# Reshaping a nanobody against a YCII-related protein

Our target is a YCII-related domain-containing protein from Bacteroidota.

Target sequence: MPHYMLKLVPCRPSFAQDMTDAERAVMMEHIAYWKPYLEDGTMIVFGPVADPAGAYGLGIVAVDSEEQAKQLMADDPASKINTYEYYPMRAVTKG

Starting nanobody, numbered sequentially: QVQLQESGGGLVQAGGSLRLSCAASGNILSLRLVGWYRQAPGKEREFVAAILTGGSAFYADSVKGRFTISRDNAKNTVYLQMNSLKPEDTAVYYCASGTRKYWGQGTQVTVSS

Backbone model:
Amino acid sequence: MPHYMLKLVPCRPSFAQDMTDAERAVMMEHIAYWKPYLEDGTMIVFGPVADPAGAYGLGIVAVDSEEQAKQLMADDPASKINTYEYYPMRAVTKG
Amino acid sequence: QVQLQESGGGLVQAGGSLRLSCAASGNILSLRLVGWYRQAPGKEREFVAAILTGGSAFYADSVKGRFTISRDNAKNTVYLQMNSLKPEDTAVYYCASGTRKYWGQGTQVTVSS
């Protein structure tokens, strides 16, 4: 099963500290978007990474193709305000 | 929790067509990504096709142009239309929700030459 690491890069370095109310609402929709995928195992884990060089969002998806990963990112409300990067990943999982 | 049931398998001549159905019941909120997979005797299970809630469809290269996946959200059902069938398509076909967390029992497709 192919895996992809998804990296959601903020539109500005201070995003986590100074989100507007509108941006915060989008990020709430972003969390709600991924929760059903977390339940069905498509999303393995997601959340913010407190990197001292700049916080970013991380997600790990198990999908059958790169095309599926791309469409899942495109459908995420957060892609309207923040930018996804992604990398193929050879994952070792519990099962 | 989602319960999945496949139907529509059978014996068909090469060049023929079959339509598989995957009916879902239970908690349908988990039906955001539904896929078809197949397993031939002595082989590993392989990806065939998948569809998202919004209708975006994805196919293995070996079936592109011959198979079509679709969904009817009102009936909670996903379909796999299989045209121009080949003996190499002989397998048990499974539907699954998400990345293989919820599986059906499988339906046998046999393509004779």
């Amino acid at each position: 099963m192919p895996h992809y690491m998804l990296k959601l890069v903020p539109c500005r370095p201070s995003f986590a500290q100074d989100m507007t109310d509108a941006e915060r609402a989008v990020m709430m929709e972003h969390i709600a978007y991924w929760k059903p995928y977390l339940e069905d195992g498509t999303m393995i884990v997601f959340g913010p990474v407190a990197d001292p060089a700049g916080a970013y969002g991380l997600g790990i998806v198990a999908v059958d193709s790169e095309e599926q990963a791309k469409q899942l990112m495109a459908d995420d409300p957060a892609s309207k305000i923040n930018t996804y990067e992604y990398y193929p990943m050879r994952a070792v999982t519990k099962g | 929790q989602v319960q999945l049931q496949e139907s529509g398998g059978g014996l068909v001549q090469a060049g023929g067509s079959l339509r598989l159905s995957c009916a879902a019941s239970g908690n349908i909120l988990s039906l955001r990504l539904v896929g078809w997979y197949r397993q031939a005797p002595g082989k590993e299970r392989e990806f065939v096709a998948a569809i998202l809630t919004g209708g975006s469809a994805f196919y293995a290269d070996s079936v592109k142009g011959r198979f079509t996946i679709s969904r009817d959200n009102a009936k909670n059902t996903v379909y796999l239309q299989m045209n121009s069938l080949k003996p190499e398509d002989t397998a048990v076909y499974y539907c699954a929700s998400g990345t293989r967390k919820y599986w059906g029992q499988g339906t046998q497709v046999t393509v004779s030459s």

Every structure and binding outcome here is a computational prediction, and none has been measured.

## Round 1: R32T, S56G, F58H

We begin with the nanobody's Arg32 in CDR1, which rests against the target's Pro36 and Tyr37. In CDR2, Ser56 touches target Gln71, and Phe58 covers Glu67, Gln68 and Gln71.

The predicted loss is large, and no reliable binding pose emerges. All three side chains shrink, which may remove too much contact with the target's helices.

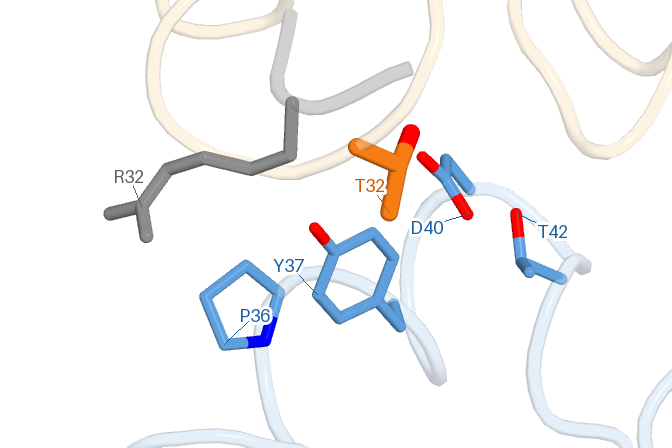
R32T is overlaid on the earlier pose, with the old side chain gray, the new one orange, and target Pro36, Tyr37 and Asp40 blue. In every panel, a dashed line is a polar contact in that particular model; the description keeps to bonds found in a majority of the models.

## Round 2: G98A

Back on the starting design, we add a methyl group to Gly98 in CDR3, which grazes target Asp40 and Thr42.

This change is predicted to be harmful. Ala98 makes only glancing contacts, while neighbouring Thr99 gains contacts with target Asp40 and Gly41 but loses Met1. Perhaps the methyl nudges the loop into a poorer fit.

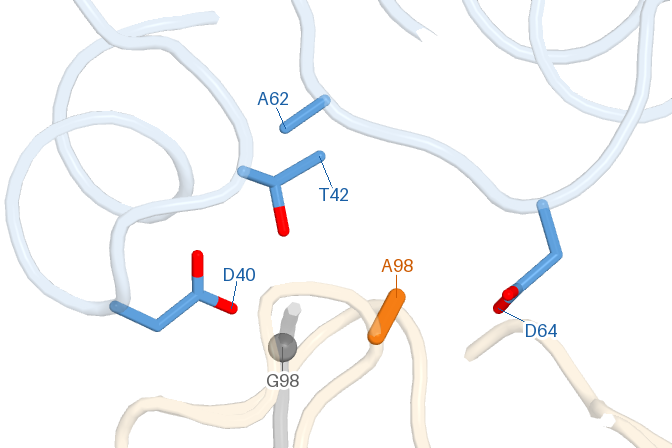
G98A appears with target Asp40, Thr42 and Asp64.

## Round 3: S97P, T99V, Y102R

Still in CDR3, Ser97 brushes target Asp40, and Tyr102 leans on it. Thr99 touches target Met1 and Ala62 and hydrogen-bonds to Gly41's backbone.

The variant comes out far behind in the prediction, without a convincing pose. Proline might distort the loop, but we cannot separate the changes.

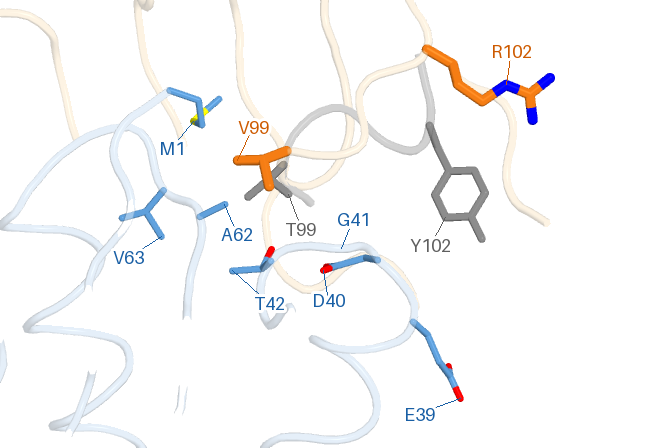
T99V and Y102R appear with target Met1, Asp40 and Ala62.

## Round 4: R32G, T99L

Now Arg32 gives up the side chain lying on target Pro36 and Tyr37, and Thr99, bonded to target Gly41, becomes leucine.

The pair is predicted to improve binding, so we carry it forward. Leu99 loses that bond but still touches target Met1 and Ala62. The backbones of Gly32 and Leu33 now hydrogen-bond to target Asp40, Leu33 meets target Tyr37, and Leu52 reaches target Leu72. Glycine plausibly lets CDR1 settle closer, though either change could be responsible.

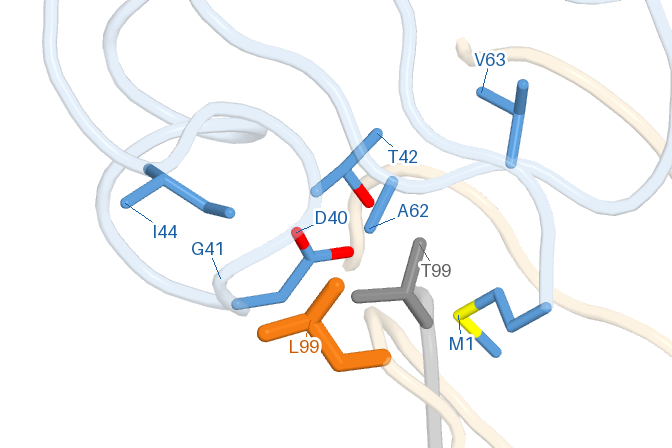
T99L is shown with target Met1, Gly41 and Ala62.

## Round 5: A50W, F58L, R100N

In CDR2, Ala50 scarcely reaches target Gln68, while Phe58 lies along the same helix. Arg100 in CDR3 touches target Met1 and forms a salt bridge with Asp64.

We get a much poorer predicted binder, with no dependable pose. Tryptophan may crowd the helix, and losing the phenyl ring or salt bridge could add to the cost.

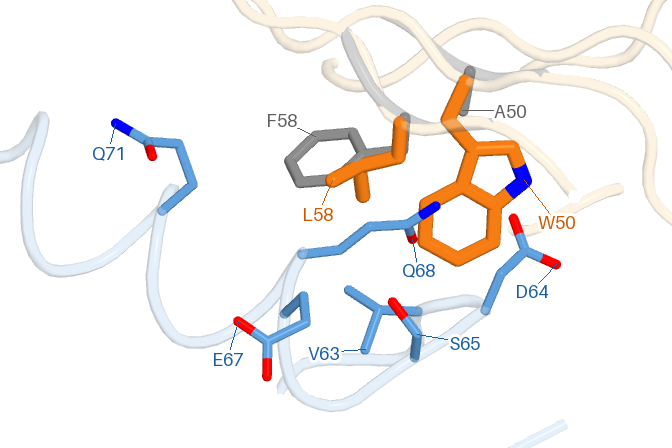
F58L and A50W are overlaid on the earlier pose, beside target Glu67, Gln68 and Gln71.

## Round 6: T53E, R100I

Thr53 in CDR2 nestles against target Pro36 and Tyr37, hydrogen-bonding to the latter through both backbone and side chain. Arg100 pairs with target Asp64.

These changes are predicted to impair binding severely, and the pose becomes uncertain. Glutamate probably cannot copy threonine's short-range bond, and isoleucine cannot form a salt bridge.

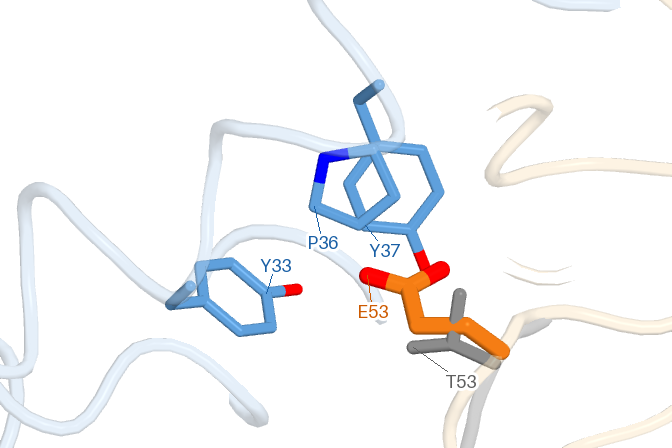
T53E is placed on the earlier pose with target Pro36 and Tyr37.

## Round 7: G32E, S56Q

Two small nanobody residues grow here: Gly32, whose backbone bonds to target Asp40, and Ser56, which touches target Gln71.

The result is a large predicted loss, with no settled pose. One suspect is glutamate, which brings bulk and negative charge toward the acidic Asp40.

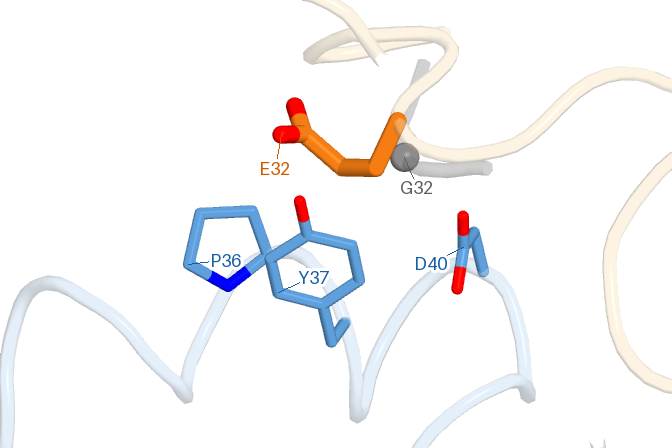
G32E appears with target Pro36, Tyr37 and Asp40.

## Round 8: S30G, L33Q

In CDR1, Ser30 skims target Pro36 and Glu39. Leu33 sits against target Tyr37 and Thr42, its backbone bonded to Asp40.

This pair is predicted to be very harmful. Gly30 has no lasting contact. Gln33 keeps the backbone bond and adds hydrogen bonds to target Thr42 and Ala62, but leucine's packing disappears, as does a bond from nanobody Ser97 to Asp40. New hydrogen bonds, it seems, need not repay lost packing.

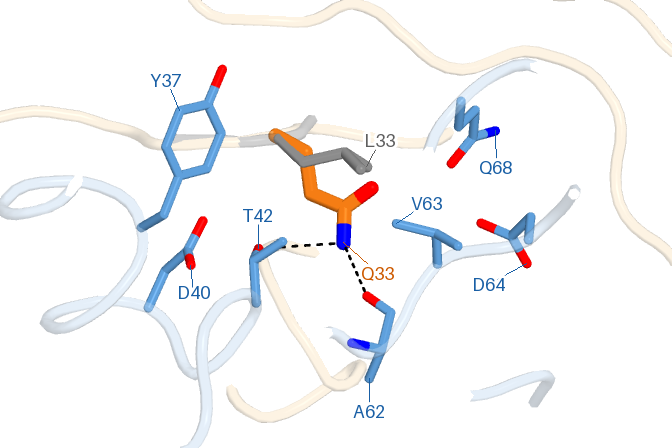
L33Q is shown with target Tyr37, Asp40, Thr42 and Ala62.

## Round 9: G32K, L52N, G98A

Both nanobody glycines now hydrogen-bond to target Asp40 through their backbones, while Leu52 rests on target Gln71 and Leu72.

The prediction puts this variant far behind and cannot place it reliably. Side chains replacing the glycines may obstruct the approach to Asp40, and polar asparagine is probably a poor partner for Leu72.

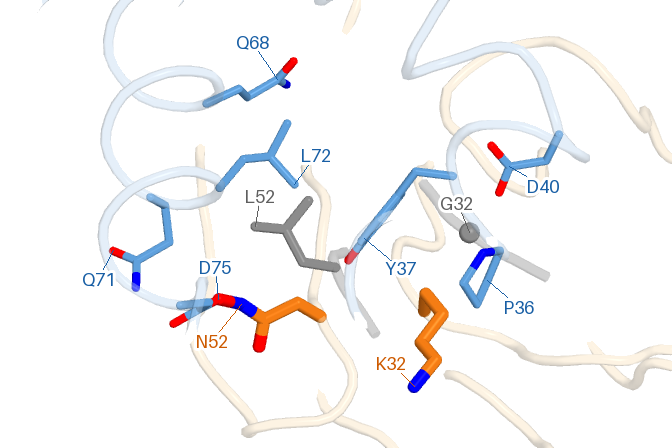
L52N and G32K appear with target Asp40, Gln71 and Leu72.

## Round 10: L99R

Next, Leu99 in CDR3, which contacts target Met1 and Ala62, becomes a longer, charged residue.

This is a predicted gain, and it joins the best design so far. Arg99 lies against target Gly41, Ile44 and Ala62, and its backbone hydrogen-bonds to Asp40's backbone. No salt bridge appears, so the benefit may come from reach and backbone placement more than charge.

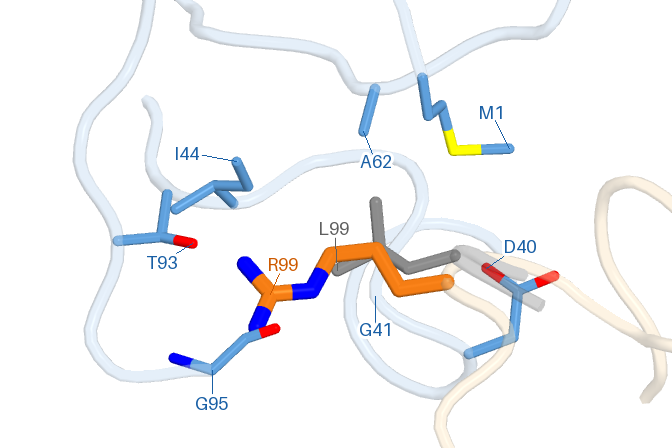
L99R is shown with target Asp40, Gly41, Ile44 and Ala62.

## Round 11: L29I, L31I, G32Y

Returning to CDR1, Leu29 touches target Glu39, Leu31 grazes Pro36, and Gly32 bonds to Asp40.

Predicted binding is badly impaired, and no clear pose remains. Tyrosine may be too bulky at position 32, although the isoleucines could also reshape the loop.

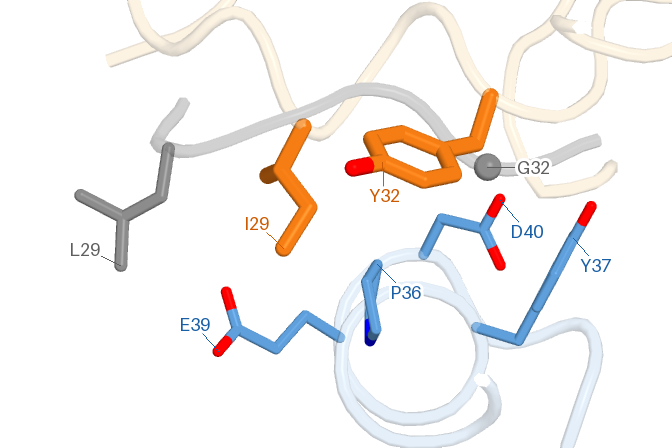
G32Y and L29I appear with target Pro36, Glu39 and Asp40.

## Round 12: A50Y, T53D, G98Y

Nanobody Ala50 lies at the fringe of target Asp64 and Gln68. Thr53 bonds to target Tyr37, and Gly98 to Asp40.

Together the changes bring a large predicted loss and an unresolved pose. Two new rings may not fit, and aspartate may disrupt threonine's bonding.

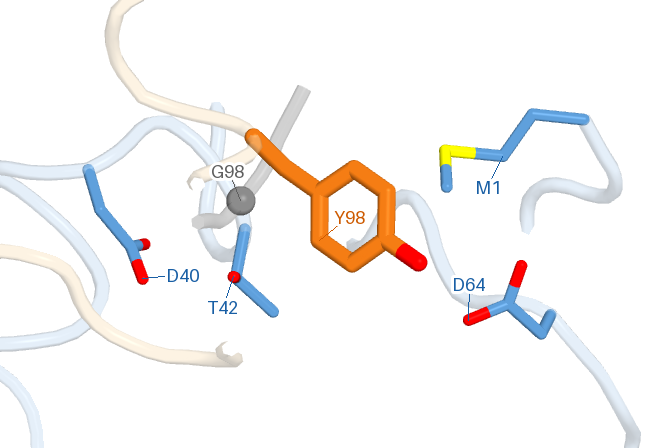
G98Y is overlaid on the earlier pose with target Asp40, Thr42 and Asp64.

## Round 13: L33Y, A50S, K101S

Leu33 contacts target Tyr37, Thr42 and Asp40, and Ala50 brushes Asp64 and Gln68. Lys101 in CDR3 has no consistent partner.

The trio is predicted to be helpful, and we keep it. Tyr33 preserves leucine's contacts while packing against and hydrogen-bonding to target Asp64 and Gln68. Ser50 also bonds to Gln68, and Ser101 stays unengaged. Nanobody Arg100 gains contact with Asp40 and Gly41, including a backbone bond to Asp40. Tyrosine plausibly helps by adding polar bonds without sacrificing packing, but its contribution is not isolated.

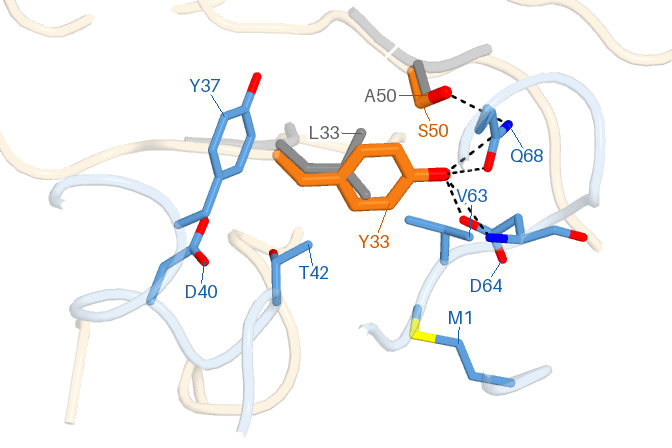
L33Y and A50S appear with target Tyr37, Thr42, Asp64 and Gln68.

## Round 14: S50E

We now change only Ser50, the nanobody residue newly bonded to target Gln68.

The variant is a far poorer predicted binder and lacks a trustworthy pose. Glutamate is probably too long here, and nearby target Asp64 may repel it.

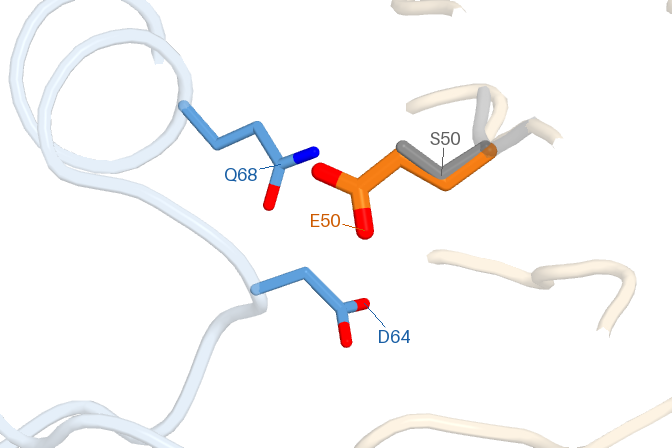
S50E is placed on the earlier pose with target Asp64 and Gln68.

## Round 15: L52N, F58N, R100Y

Leu52 and Phe58 together cover the target helix at Glu67, Gln68, Gln71 and Leu72. Arg100 sits against target Asp40 and Gly41.

This combination is predicted to be strongly harmful, leaving the pose in doubt. Asparagines likely offer the helix too little nonpolar surface, though Tyr100 may contribute.

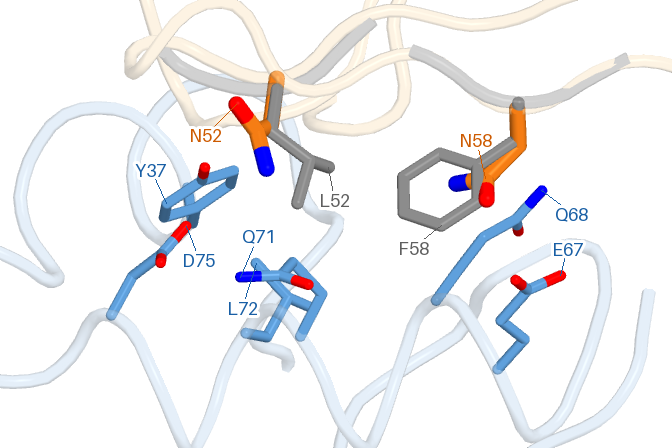
L52N and F58N are overlaid on the earlier pose with target Glu67, Gln71 and Leu72.

## Round 16: L52P, F58I, S97A

The same helix-facing pair changes alongside Ser97, which hydrogen-bonds to target Asp40.

The design comes out far behind in the prediction, with no firm pose. Proline may bend CDR2, isoleucine lacks phenylalanine's flat face, and alanine removes a hydroxyl. Any of these could matter.

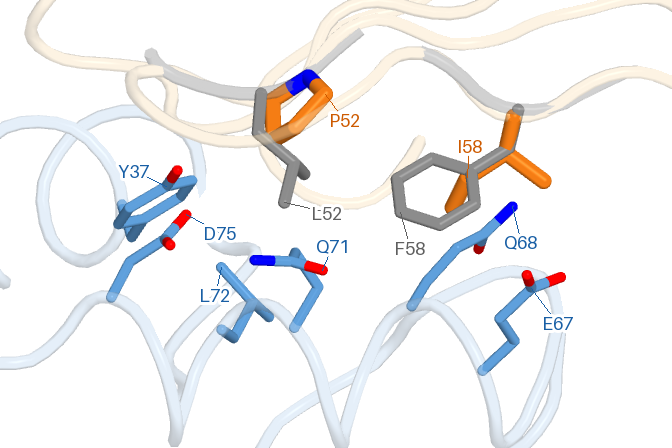
F58I and L52P are placed on the earlier pose with target Gln68, Gln71 and Leu72.

## The design with R32G, L33Y, A50S, T99R and K101S

The best design overall comes from round 13 and includes the changes of rounds 4 and 10, with arginine superseding leucine at 99. It is a far better predicted binder than the start.

Final sequence: QVQLQESGGGLVQAGGSLRLSCAASGNILSLGYVGWYRQAPGKEREFVASILTGGSAFYADSVKGRFTISRDNAKNTVYLQMNSLKPEDTAVYYCASGRRSYWGQGTQVTVSS

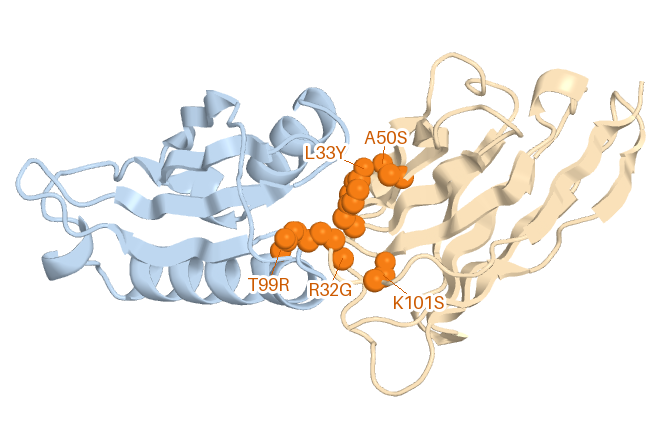
The final complex shows the target in pale blue, the nanobody in pale orange and the changed side chains as orange spheres.

So what does this target want? The predictions favor a nanobody that surrounds target Asp40 with hydrogen bonds, from Ser97 and the backbones of positions 32, 33, 99 and 100. They favor glycine at 32 and 98, a tyrosine at 33 that both packs and bonds, and a long arginine at 99 reaching target Ile44 and Thr93.

Along the target's helices, the preferred nanobody has small hydroxyl-bearing residues at 50 and 53, leucine at 52 and an aromatic ring at 58. Its framework Tyr37 and Phe47, never varied, meet target Asp64.

The predictions argue against bulk at 32 or 98, large or acidic residues at 50, acids at 53, and giving up packing at 33, 52 or 58. Only G98A, L99R and S50E are tested alone, so the other preferences remain more tentative.